# Shaping a minibinder against DprA

The target is DprA, a bacterial DNA-processing protein involved in natural transformation. The site considered here spans several of its helices and neighbouring loops, and the binder is a helical miniprotein of 88 residues.

Target sequence: MSDRQWLLFLSLLPDVGRRTLRSVLERQQVRRESPAEVLRLPAEVLQSEYKLPSRAVRAIQEELSQWLEETARLEAHLTRCGVRWMSFQDAAYPVALDEMPEPPAILFLYGDHRLLSEPSFALLASHTVSKQGLQELETLAQSLMAQGFTPLVSATQPAYQRALLCAVRQNAPYLLVLDRGLLATFGTDLRREPLKQARIWQAEFEPERALALSPFRPGDGWVASNSKYRDALIAYLASAVIVVEARPDGYIVQLCRELLQHGRTVYVLTPRIETLPGNRQVLESGATPFGAKSL

Starting binder sequence: MSEIDEIREKADPKQRIFVDAMRDVGLLDGLNVVLFLAEDLTLEQAERYAAKFRAAYEASGGKGDPHELLDEFIDEIVDDLAAERARR

This is the structural model for those sequences.
Amino acid sequence: MSDRQWLLFLSLLPDVGRRTLRSVLERQQVRRESPAEVLRLPAEVLQSEYKLPSRAVRAIQEELSQWLEETARLEAHLTRCGVRWMSFQDAAYPVALDEMPEPPAILFLYGDHRLLSEPSFALLASHTVSKQGLQELETLAQSLMAQGFTPLVSATQPAYQRALLCAVRQNAPYLLVLDRGLLATFGTDLRREPLKQARIWQAEFEPERALALSPFRPGDGWVASNSKYRDALIAYLASAVIVVEARPDGYIVQLCRELLQHGRTVYVLTPRIETLPGNRQVLESGATPFGAKSL
Amino acid sequence: MSEIDEIREKADPKQRIFVDAMRDVGLLDGLNVVLFLAEDLTLEQAERYAAKFRAAYEASGGKGDPHELLDEFIDEIVDDLAAERARR
């Protein structure tokens, strides 16, 4: 069983989430056990030493051939589609993610993987962002892309969608961070466009020019908590985080405080700060003031 | 004040037409996509699309899948805008 097959197998096990998957891989490294050796362990050892949940232990002990077949089918399908995956143990894994409270154990990738090592930016705004906020965000995105920075975007949420469309219209590269699985987003054959507006400019997602990444299993649908996790993933991946328009006491403020506690540099737009109490909270938390014209 | 009321307050006239149409059918998912599309429409176009959306919902007897109606609505606007751009 290859390391890639093993990682995929573990990620598919029932009740194995990010914390459990990361813990299993770390314990396996310390214990220096092969996949075959782990699969032969008694249920008591799988539970006590690897902290696997009861459903996952039952899958290994009683349903192993079913789960191995499912893994093999999914691996073959993902490989045919050009989807890759990696763990936090791979050299290509972004080390900046290690500071997240719950870092991803596995990332699924579709597109130009080199973009992960390029300088990047994230523009944050609440889903209630004003038209003026979106115009300022658009100006910033265009300026930063002109300087060679790659936008971190998503196919949902107004701020991310606006930045994504800016990149699409300029035929520029982008990092598309998903709030659900890759197959749930692009369809099982990877032919569905994540952002329908791109069709207006005939500039749908192209894996030669962009990278989609997901910390979720390929078939996982959206749940409410995914949106915050996607926001955190974007913020920790970014070389530069700029707050355009935050709600007071909202998630952007909370996320920025986390980033600042890790010594990350967070910028916040200040020209409209008297009407933006959320931006004031970000500034007072230690963010660096930023004017739209500074670009 | 609710998030939808805040969004409506910040919206331009074209966008308010869509906020009201989607709120009238009780469908708030996907609102940000529709508001984004409205920026490329005239007020007259926004009125026509919103009326068409309401009519489609009424024709379903309010029992159609609102997400499917929304997907069709978005596709129609996108396809029309793509066709307009292609003629330039």
């Amino acid at each position: 069983m290859s390391d890639r097959q093993w990682l995929l197998f573990l990620s598919l096990l029932p009740d194995v989430g990010r914390r459990t998957l990361r813990s299993v891989l770390e314990r396996q490294q310390v214990r220096r056990e092969s996949p075959a050796e782990v699969l032969r362990l008694p249920a008591e050892v799988l539970q006590s030493e690897y902290k696997l949940p009861s459903r996952a232990v039952r899958a290994i002990q009683e349903e192993l051939s079913q789960w191995l077949e499912e893994t093999a089918r999914l691996e073959a399908h993902l490989t045919r589609c050009g989807v890759r995956w990696m763990s936090f143990q791979d050299a290509a894994y972004p080390v900046a993610l290690d500071e997240m409270p719950e870092p991803p154990a596995i990332l699924f990738l579709y597109g130009d993987h080199r973009l992960l090592s390029e300088p990047s930016f994230a523009l944050l705004a609440s889903h209630t962002v004003s038209k003026q906020g979106l115009q300022e965000l658009e100006t910033l995105a265009q300026s930063l892309m002109a300087q060679g920075f790659t936008p971190l975007v998503s196919a949902t949420q107004p701020a991310y969608q606006r930045a994504l469309l800016c990149a699409v219209r300029q035929n520029a590269p982008y990092l598309l961070v998903l709030d659900r699985g890759l197959l749930a987003t692009f369809g099982t054959d990877l032919r569905r466009e994540p952002l329908k507006q791109a069709r207006i400019w005939q500039a749908e997602f192209e894996p030669e020019r962009a990278l989609a990444l997901s910390p979720f299993r390929p078939g996982d649908g959206w749940v409410a908590s995914n949106s915050k996790y996607r926001d955190a993933l974007i913020a920790y991946l970014a070389s530069a985080v700029i707050v355009v328009e935050a709600r007071p006491d909202g998630y952007i403020v909370q996320l920025c405080r986390e980033l600042l506690q890790h010594g990350r540099t967070v910028y916040v737009l200040t020209p409209r700060i008297e009407t933006l109490p959320g931006n004031r909270q970000v500034l007072e938390s230690g963010a660096t003031p930023f004017g739209a014209k500074s670009l | 004040m609710s998030e939808i009321d805040e969004i409506r307050e910040k919206a331009d006239p074209k966008q308010r037409i869509f906020v009201d149409a989607m709120r009238d059918v009780g469908l708030l998912d996907g609102l940000n996509v529709v508001l984004f599309l409205a920026e490329d429409l005239t007020l007259e176009q926004a009125e026509r699309y919103a009326a068409k959306f309401r009519a489609a919902y009424e024709a379903s007897g309010g029992k159609g899948d609102p997400h499917e109606l929304l997907d069709e609505f978005i596709d129609e606007i996108v396809d029309d805008l793509a066709a307009e751009r292609a003629r330039r």

Nothing here is measured: the structures are predictions, and every statement about binding is inferred from them. Each trial mutates the best design so far, called the reference, and is compared with it.

## The histidine loop and the basic helix

What happens when E3V puts a valine near the start of the binder's helix 1? Predicted affinity is lower. The binder's Glu3 hydrogen-bonds to the target's His127 and rests against both His127 and Thr128, whereas valine only grazes Thr128. It is probably too short for this loop, and its side chain cannot hydrogen-bond.

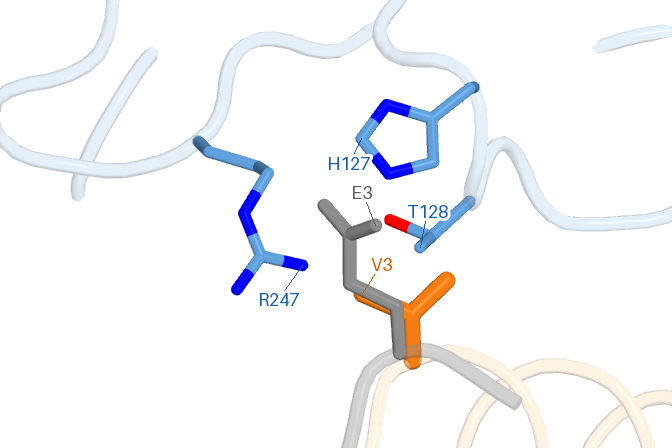
E3V beside target His127, Thr128 and Arg247, with the old side chain in gray, the new one in orange and target residues in blue. Throughout, dashed lines are the polar contacts of just the one model drawn; the text follows the consensus of the predictions, so the two can differ.

How does the binder fare when two aspartates become aromatic, through D40Y in helix 3 and D75W in helix 5? It is expected to be a stronger binder, and becomes the reference. Where Asp40 hardly reaches the target's Trp201, Tyr40 lies against it and hydrogen-bonds to target Arg169. The binder's Trp75 leans on target Lys196 and Arg199 but gives up the aspartate's salt bridges to them, and binder Leu37 loses contact with target Gln197. This trial alone cannot say which mutation brings the gain.

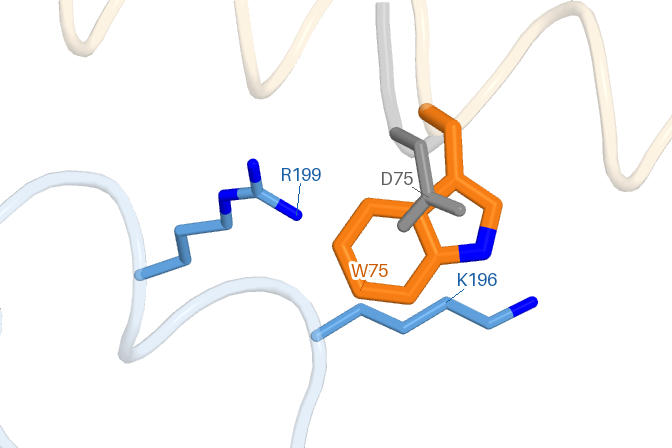
D75W with the target's Lys196 and Arg199.

What about I7T in helix 1 together with V33M in helix 3? The pair is predicted to be deleterious. The binder's Met33 keeps the valine's contact with target Gln197 and also reaches Lys196, but Thr7 retains little of the isoleucine's contact with target Thr128. That loss may outweigh the added reach, although methionine could carry a cost of its own.

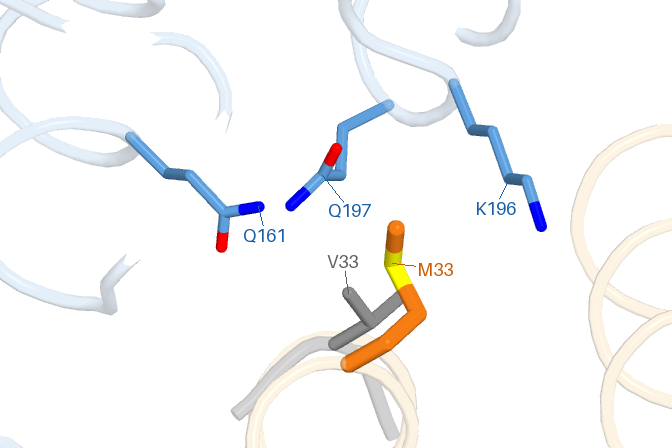
V33M among the target's Gln161, Lys196 and Gln197.

## The proline patch and the periphery

Does N32I, a hydrophobic replacement in helix 3, make a difference? It is predicted to be neutral, so the reference stands. The binder's Asn32 touches target Pro158 and hydrogen-bonds to Gln161. Isoleucine keeps the proline contact and trades the hydrogen bond for contact with target His127, while binder Glu3 lets go of that histidine. The gains and losses plausibly cancel.

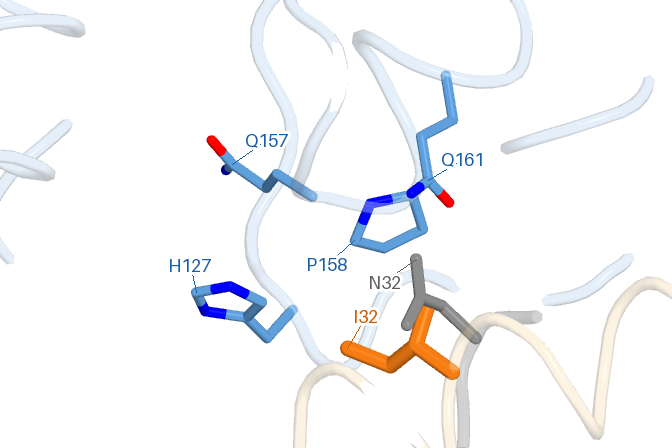
N32I near the target's His127, Gln157, Pro158 and Gln161.

And A56L, which enlarges a side chain in helix 4? Predicted affinity is about the same, and the mutation is not kept. Neither alanine nor leucine makes lasting contact with the target here, so the extra bulk presumably has nothing to engage.

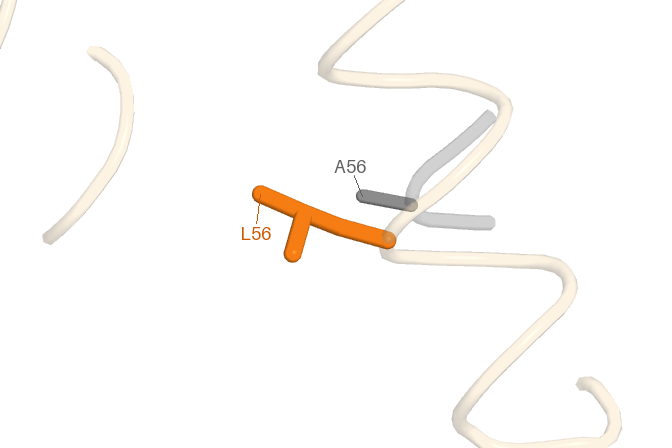
A56L, with no target residue near enough to be drawn.

What does L81F do, exchanging one hydrophobic residue for another in helix 5? The result is expected to be a far weaker binder. The binder's Leu81 sits against target Ile200, but with phenylalanine the complex can no longer be modelled with confidence. The ring may not fit where the branched chain does, though there are no reliable new contacts to confirm this.

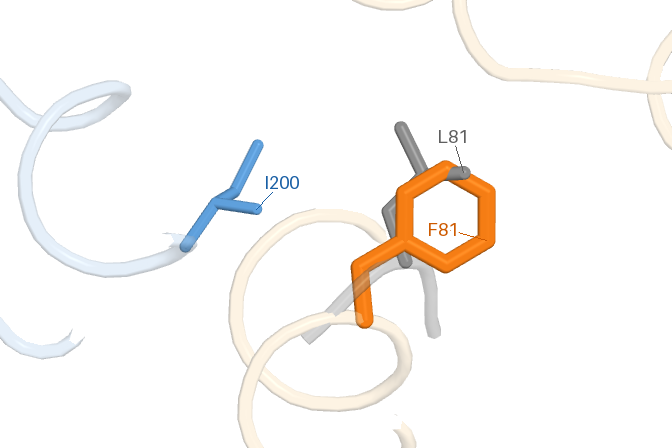
L81F next to the target's Ile200.

## Helix 1 and its neighbours along the target's loop

Suppose K10H alters the end of helix 1 while D12E lengthens an acid in the following loop: what results? Predicted affinity drops. The binder's Lys10 hydrogen-bonds to the backbone of target Thr128, lies against Ser130 and forms a salt bridge with Glu245. Histidine, shorter and mostly uncharged, sustains none of these. Since binder Glu12 preserves the salt bridge to target Lys131 and adds packing, losing Lys10 is the likelier cause.

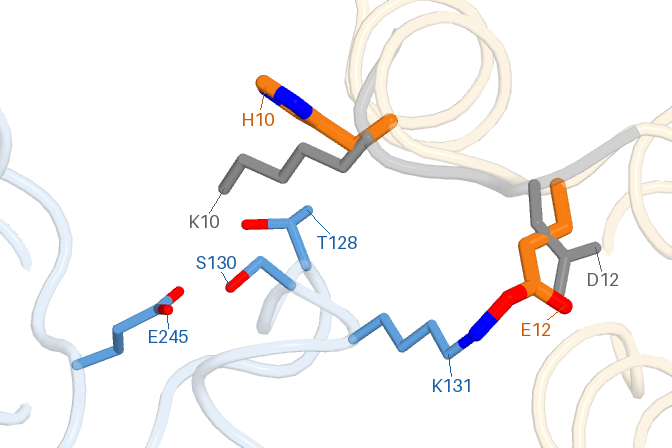
K10H and D12E with the target's Thr128, Ser130, Lys131 and Glu245.

What if the charge is reversed by K10D, alongside L37F in helix 3? This is predicted to be strongly deleterious, and the binder's placement becomes uncertain. An aspartate replacing Lys10 could repel the target's Glu245. The binder's Leu37 only brushes target Ile200, but a ring there might crowd its surroundings, so either mutation could be responsible.

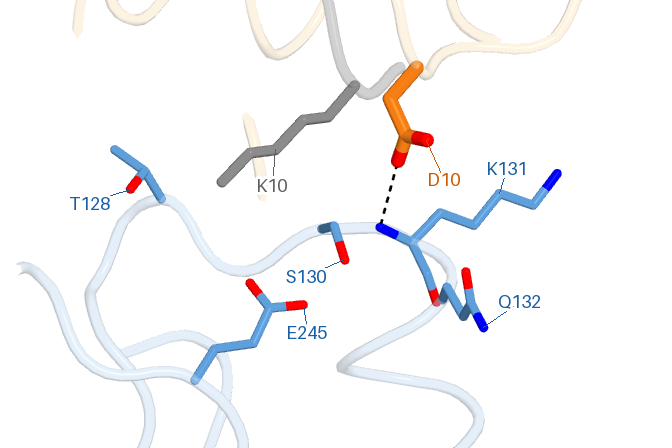
K10D with the target's Thr128, Ser130, Lys131, Gln132 and Glu245.

How does an aromatic ring do in helix 3, with N32F? Predicted affinity is higher, and Phe32 joins the reference. It gives up the asparagine's hydrogen bond to target Gln161 and settles against His127 and Pro158. Elsewhere, binder Ile74 gains contact with target Lys196, and binder Lys10 loses its salt bridge to target Glu245. Isoleucine touches the same histidine and proline without benefit, which suggests that a flat aromatic face suits these rings better than hydrophobic bulk alone.

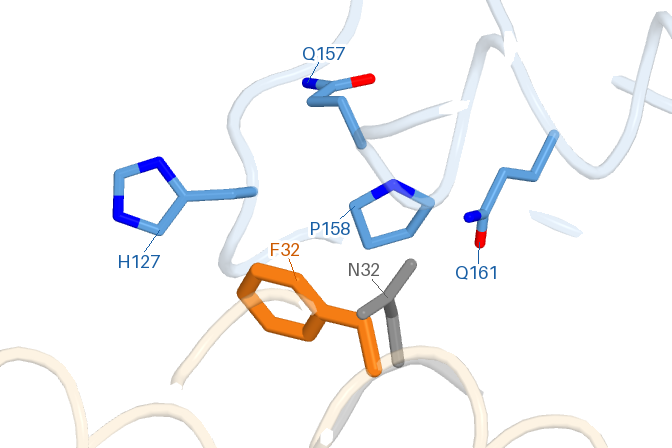
N32F beside the target's His127, Gln157, Pro158 and Gln161.

What follows if D12Q removes a charge while F32N restores the asparagine? The design is expected to be a much weaker binder. Its Gln12 still touches target Lys131 but forms no salt bridge. Its Asn32 keeps only target Pro158, losing His127 without recovering the hydrogen bond to Gln161. Removing the ring probably explains part of the fall, and the missing charge may add to it.

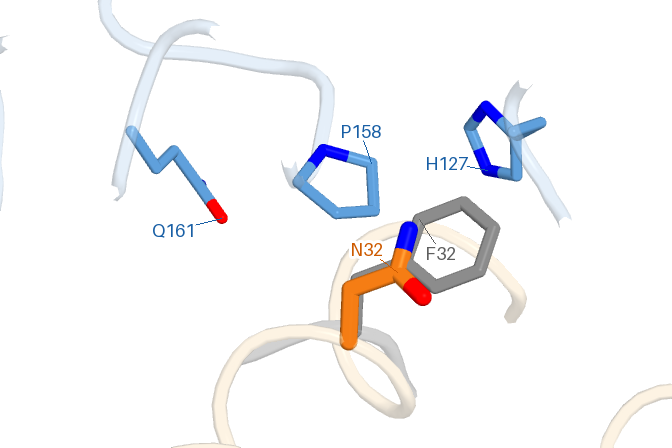
F32N with the target's His127, Pro158 and Gln161.

What does a large ring bring to helix 1, in E3W? Predicted affinity is far lower. The binder's Trp3 still meets target His127 but lacks the glutamate's hydrogen bond, and a new contact between binder Ala82 and target Ile200 does not compensate. As with valine, the polar interaction seems to matter, although the contacts do not fully explain so large a loss.

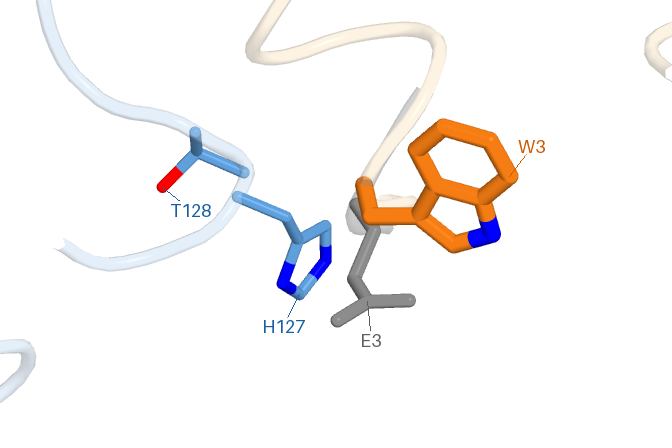
E3W beside the target's His127 and Thr128.

## The acidic side chains and helix 5

Where do E39D in helix 3 and D71V in helix 5 leave the design? Together they are predicted to be deleterious. The binder's Asp39 keeps the salt bridge to target Arg162 and adds one to Lys131, while Val71 loses the aspartate's bridge to target Lys196 and scarcely reaches it. That loss could be the cause, but the shorter acid might also pair less comfortably.

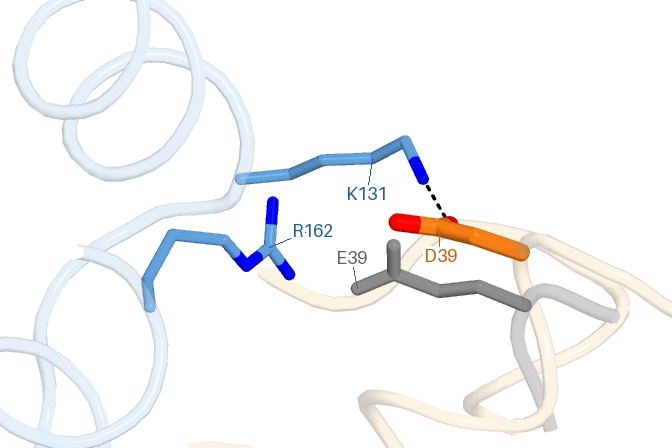
E39D with the target's Lys131 and Arg162.

How about combining E3L with L81F? A far weaker binder is expected. No dependable arrangement of the complex emerges once binder Glu3, the partner of target His127, and binder Leu81, the partner of target Ile200, are both replaced. L81F does this by itself, so we learn little about leucine at position 3.

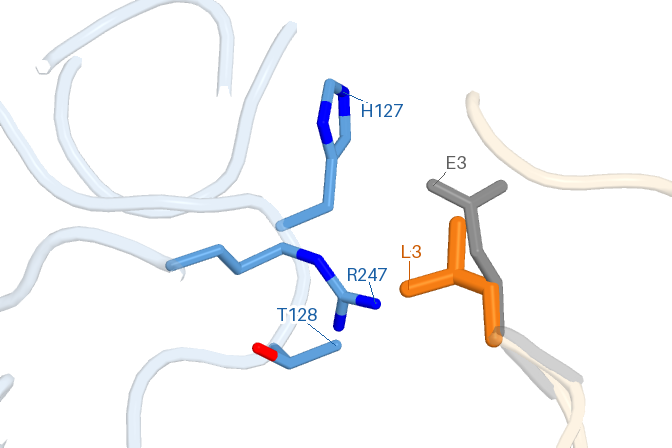
E3L near the target's His127, Thr128 and Arg247.

What happens in helix 5 when L70I accompanies W75D, a return to the starting aspartate? The pair is predicted to be beneficial, and both mutations enter the reference. Binder position 70 has no persistent target contact before or after. Asp75 replaces the tryptophan's packing with salt bridges to target Lys196 and Arg199, while binder Asp71 loses its bridge to Lys196. Charge pairing at position 75 is the more apparent explanation, though this trial does not isolate it.

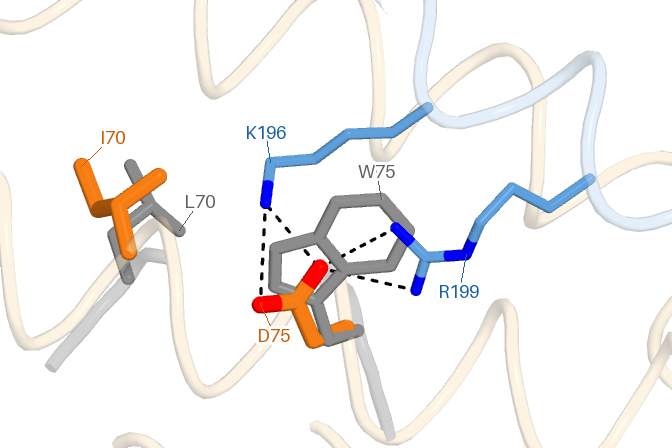
W75D and L70I with the target's Lys196 and Arg199.

Does the length of a nearby acid matter, as in D79E? Predicted affinity is essentially unchanged, and Asp79 stays. Both acids form a salt bridge with the target's Arg199, whose flexible side chain can probably accommodate either.

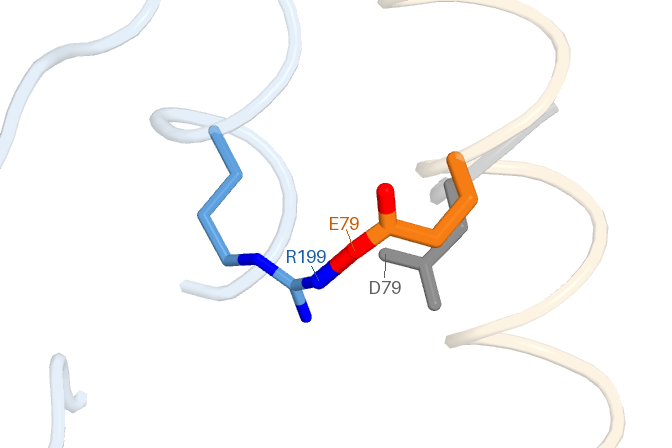
D79E beside the target's Arg199.

What does D75W do when made on its own? It is predicted to be deleterious. Tryptophan again lies along target Lys196 and Arg199 in place of the salt bridges, and binder Asp71 regains its bridge to Lys196. With Ile70 held constant, the comparison favors aspartate at position 75. It also suggests that Tyr40 drives the earlier gain from D40Y with D75W, although that trial has a different background.

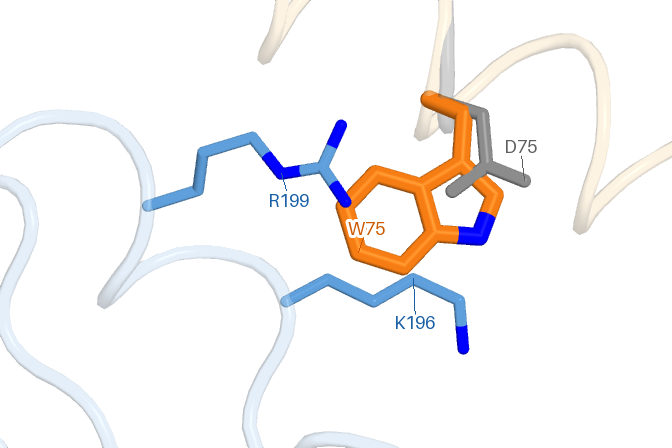
D75W alongside the target's Lys196 and Arg199.

## The middle of helix 3

What comes of F36N, which swaps a ring for a small polar group? The mutant is expected to be a weaker binder. The binder's Phe36 nestles among target Arg162, Leu165, Gln197 and Trp201, whereas asparagine offers only a hydrogen bond to Gln197. Binder Asp71 and Asp75 gain interactions with target Lys196, but these apparently cannot replace the ring's broad packing.

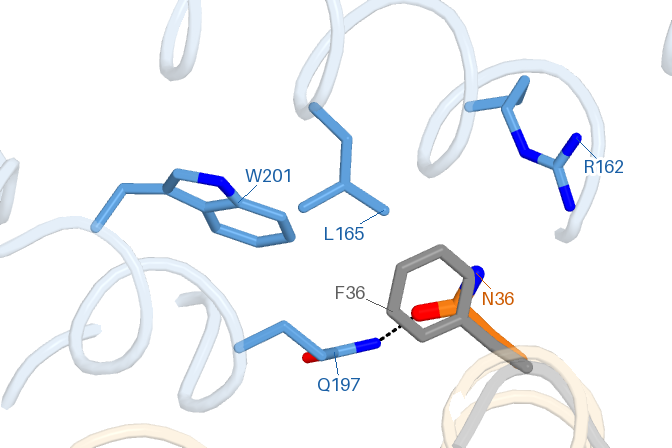
F36N among the target's Arg162, Leu165, Gln197 and Trp201.

## The whole interface

The best design overall is the reference produced by L70I with W75D. It differs from the start by N32F, D40Y and L70I, and its predicted affinity is far higher. Its interface is modelled with confidence, and binder Tyr40 still rests on target Trp201, though without the earlier hydrogen bond to Arg169.

Final binder sequence: MSEIDEIREKADPKQRIFVDAMRDVGLLDGLFVVLFLAEYLTLEQAERYAAKFRAAYEASGGKGDPHELIDEFIDEIVDDLAAERARR

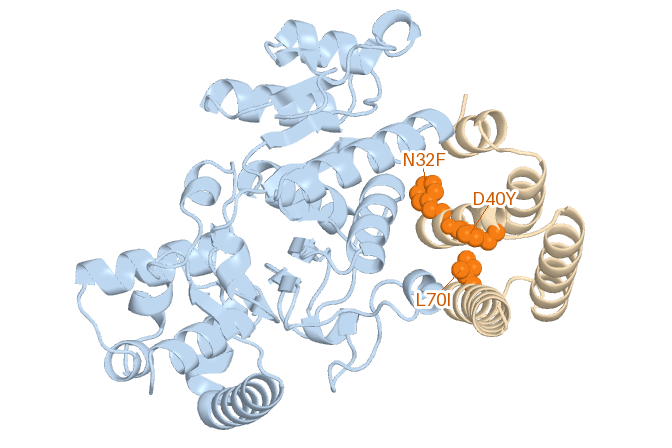
The final complex, with the target in pale blue, the binder in pale orange and side chains that differ from the start as orange spheres.

So what does DprA want from a binder? On helix 3, the predictions favor aromatic side chains: Phe32 against target His127 and Pro158, Phe36 in the patch around target Leu165, and probably Tyr40 against target Trp201. On helix 5, they favor aspartate at position 75 facing target Lys196 and Arg199, accept either acid at 79, and prefer leucine at 81 beside target Ile200. Along the target's histidine loop, they favor the binder's hydrogen-bonding Glu3. Paired mutations give more tentative support for keeping binder Ile7, Lys10 and an acid at position 12.

The predictions argue against valine or tryptophan at binder position 3, tryptophan at 75, phenylalanine at 81 and asparagine at 36. Broadly, they favor rings where the target offers a surface to lie against, and polar or acidic side chains where it offers a well-placed hydrogen bond or a pair of positive charges.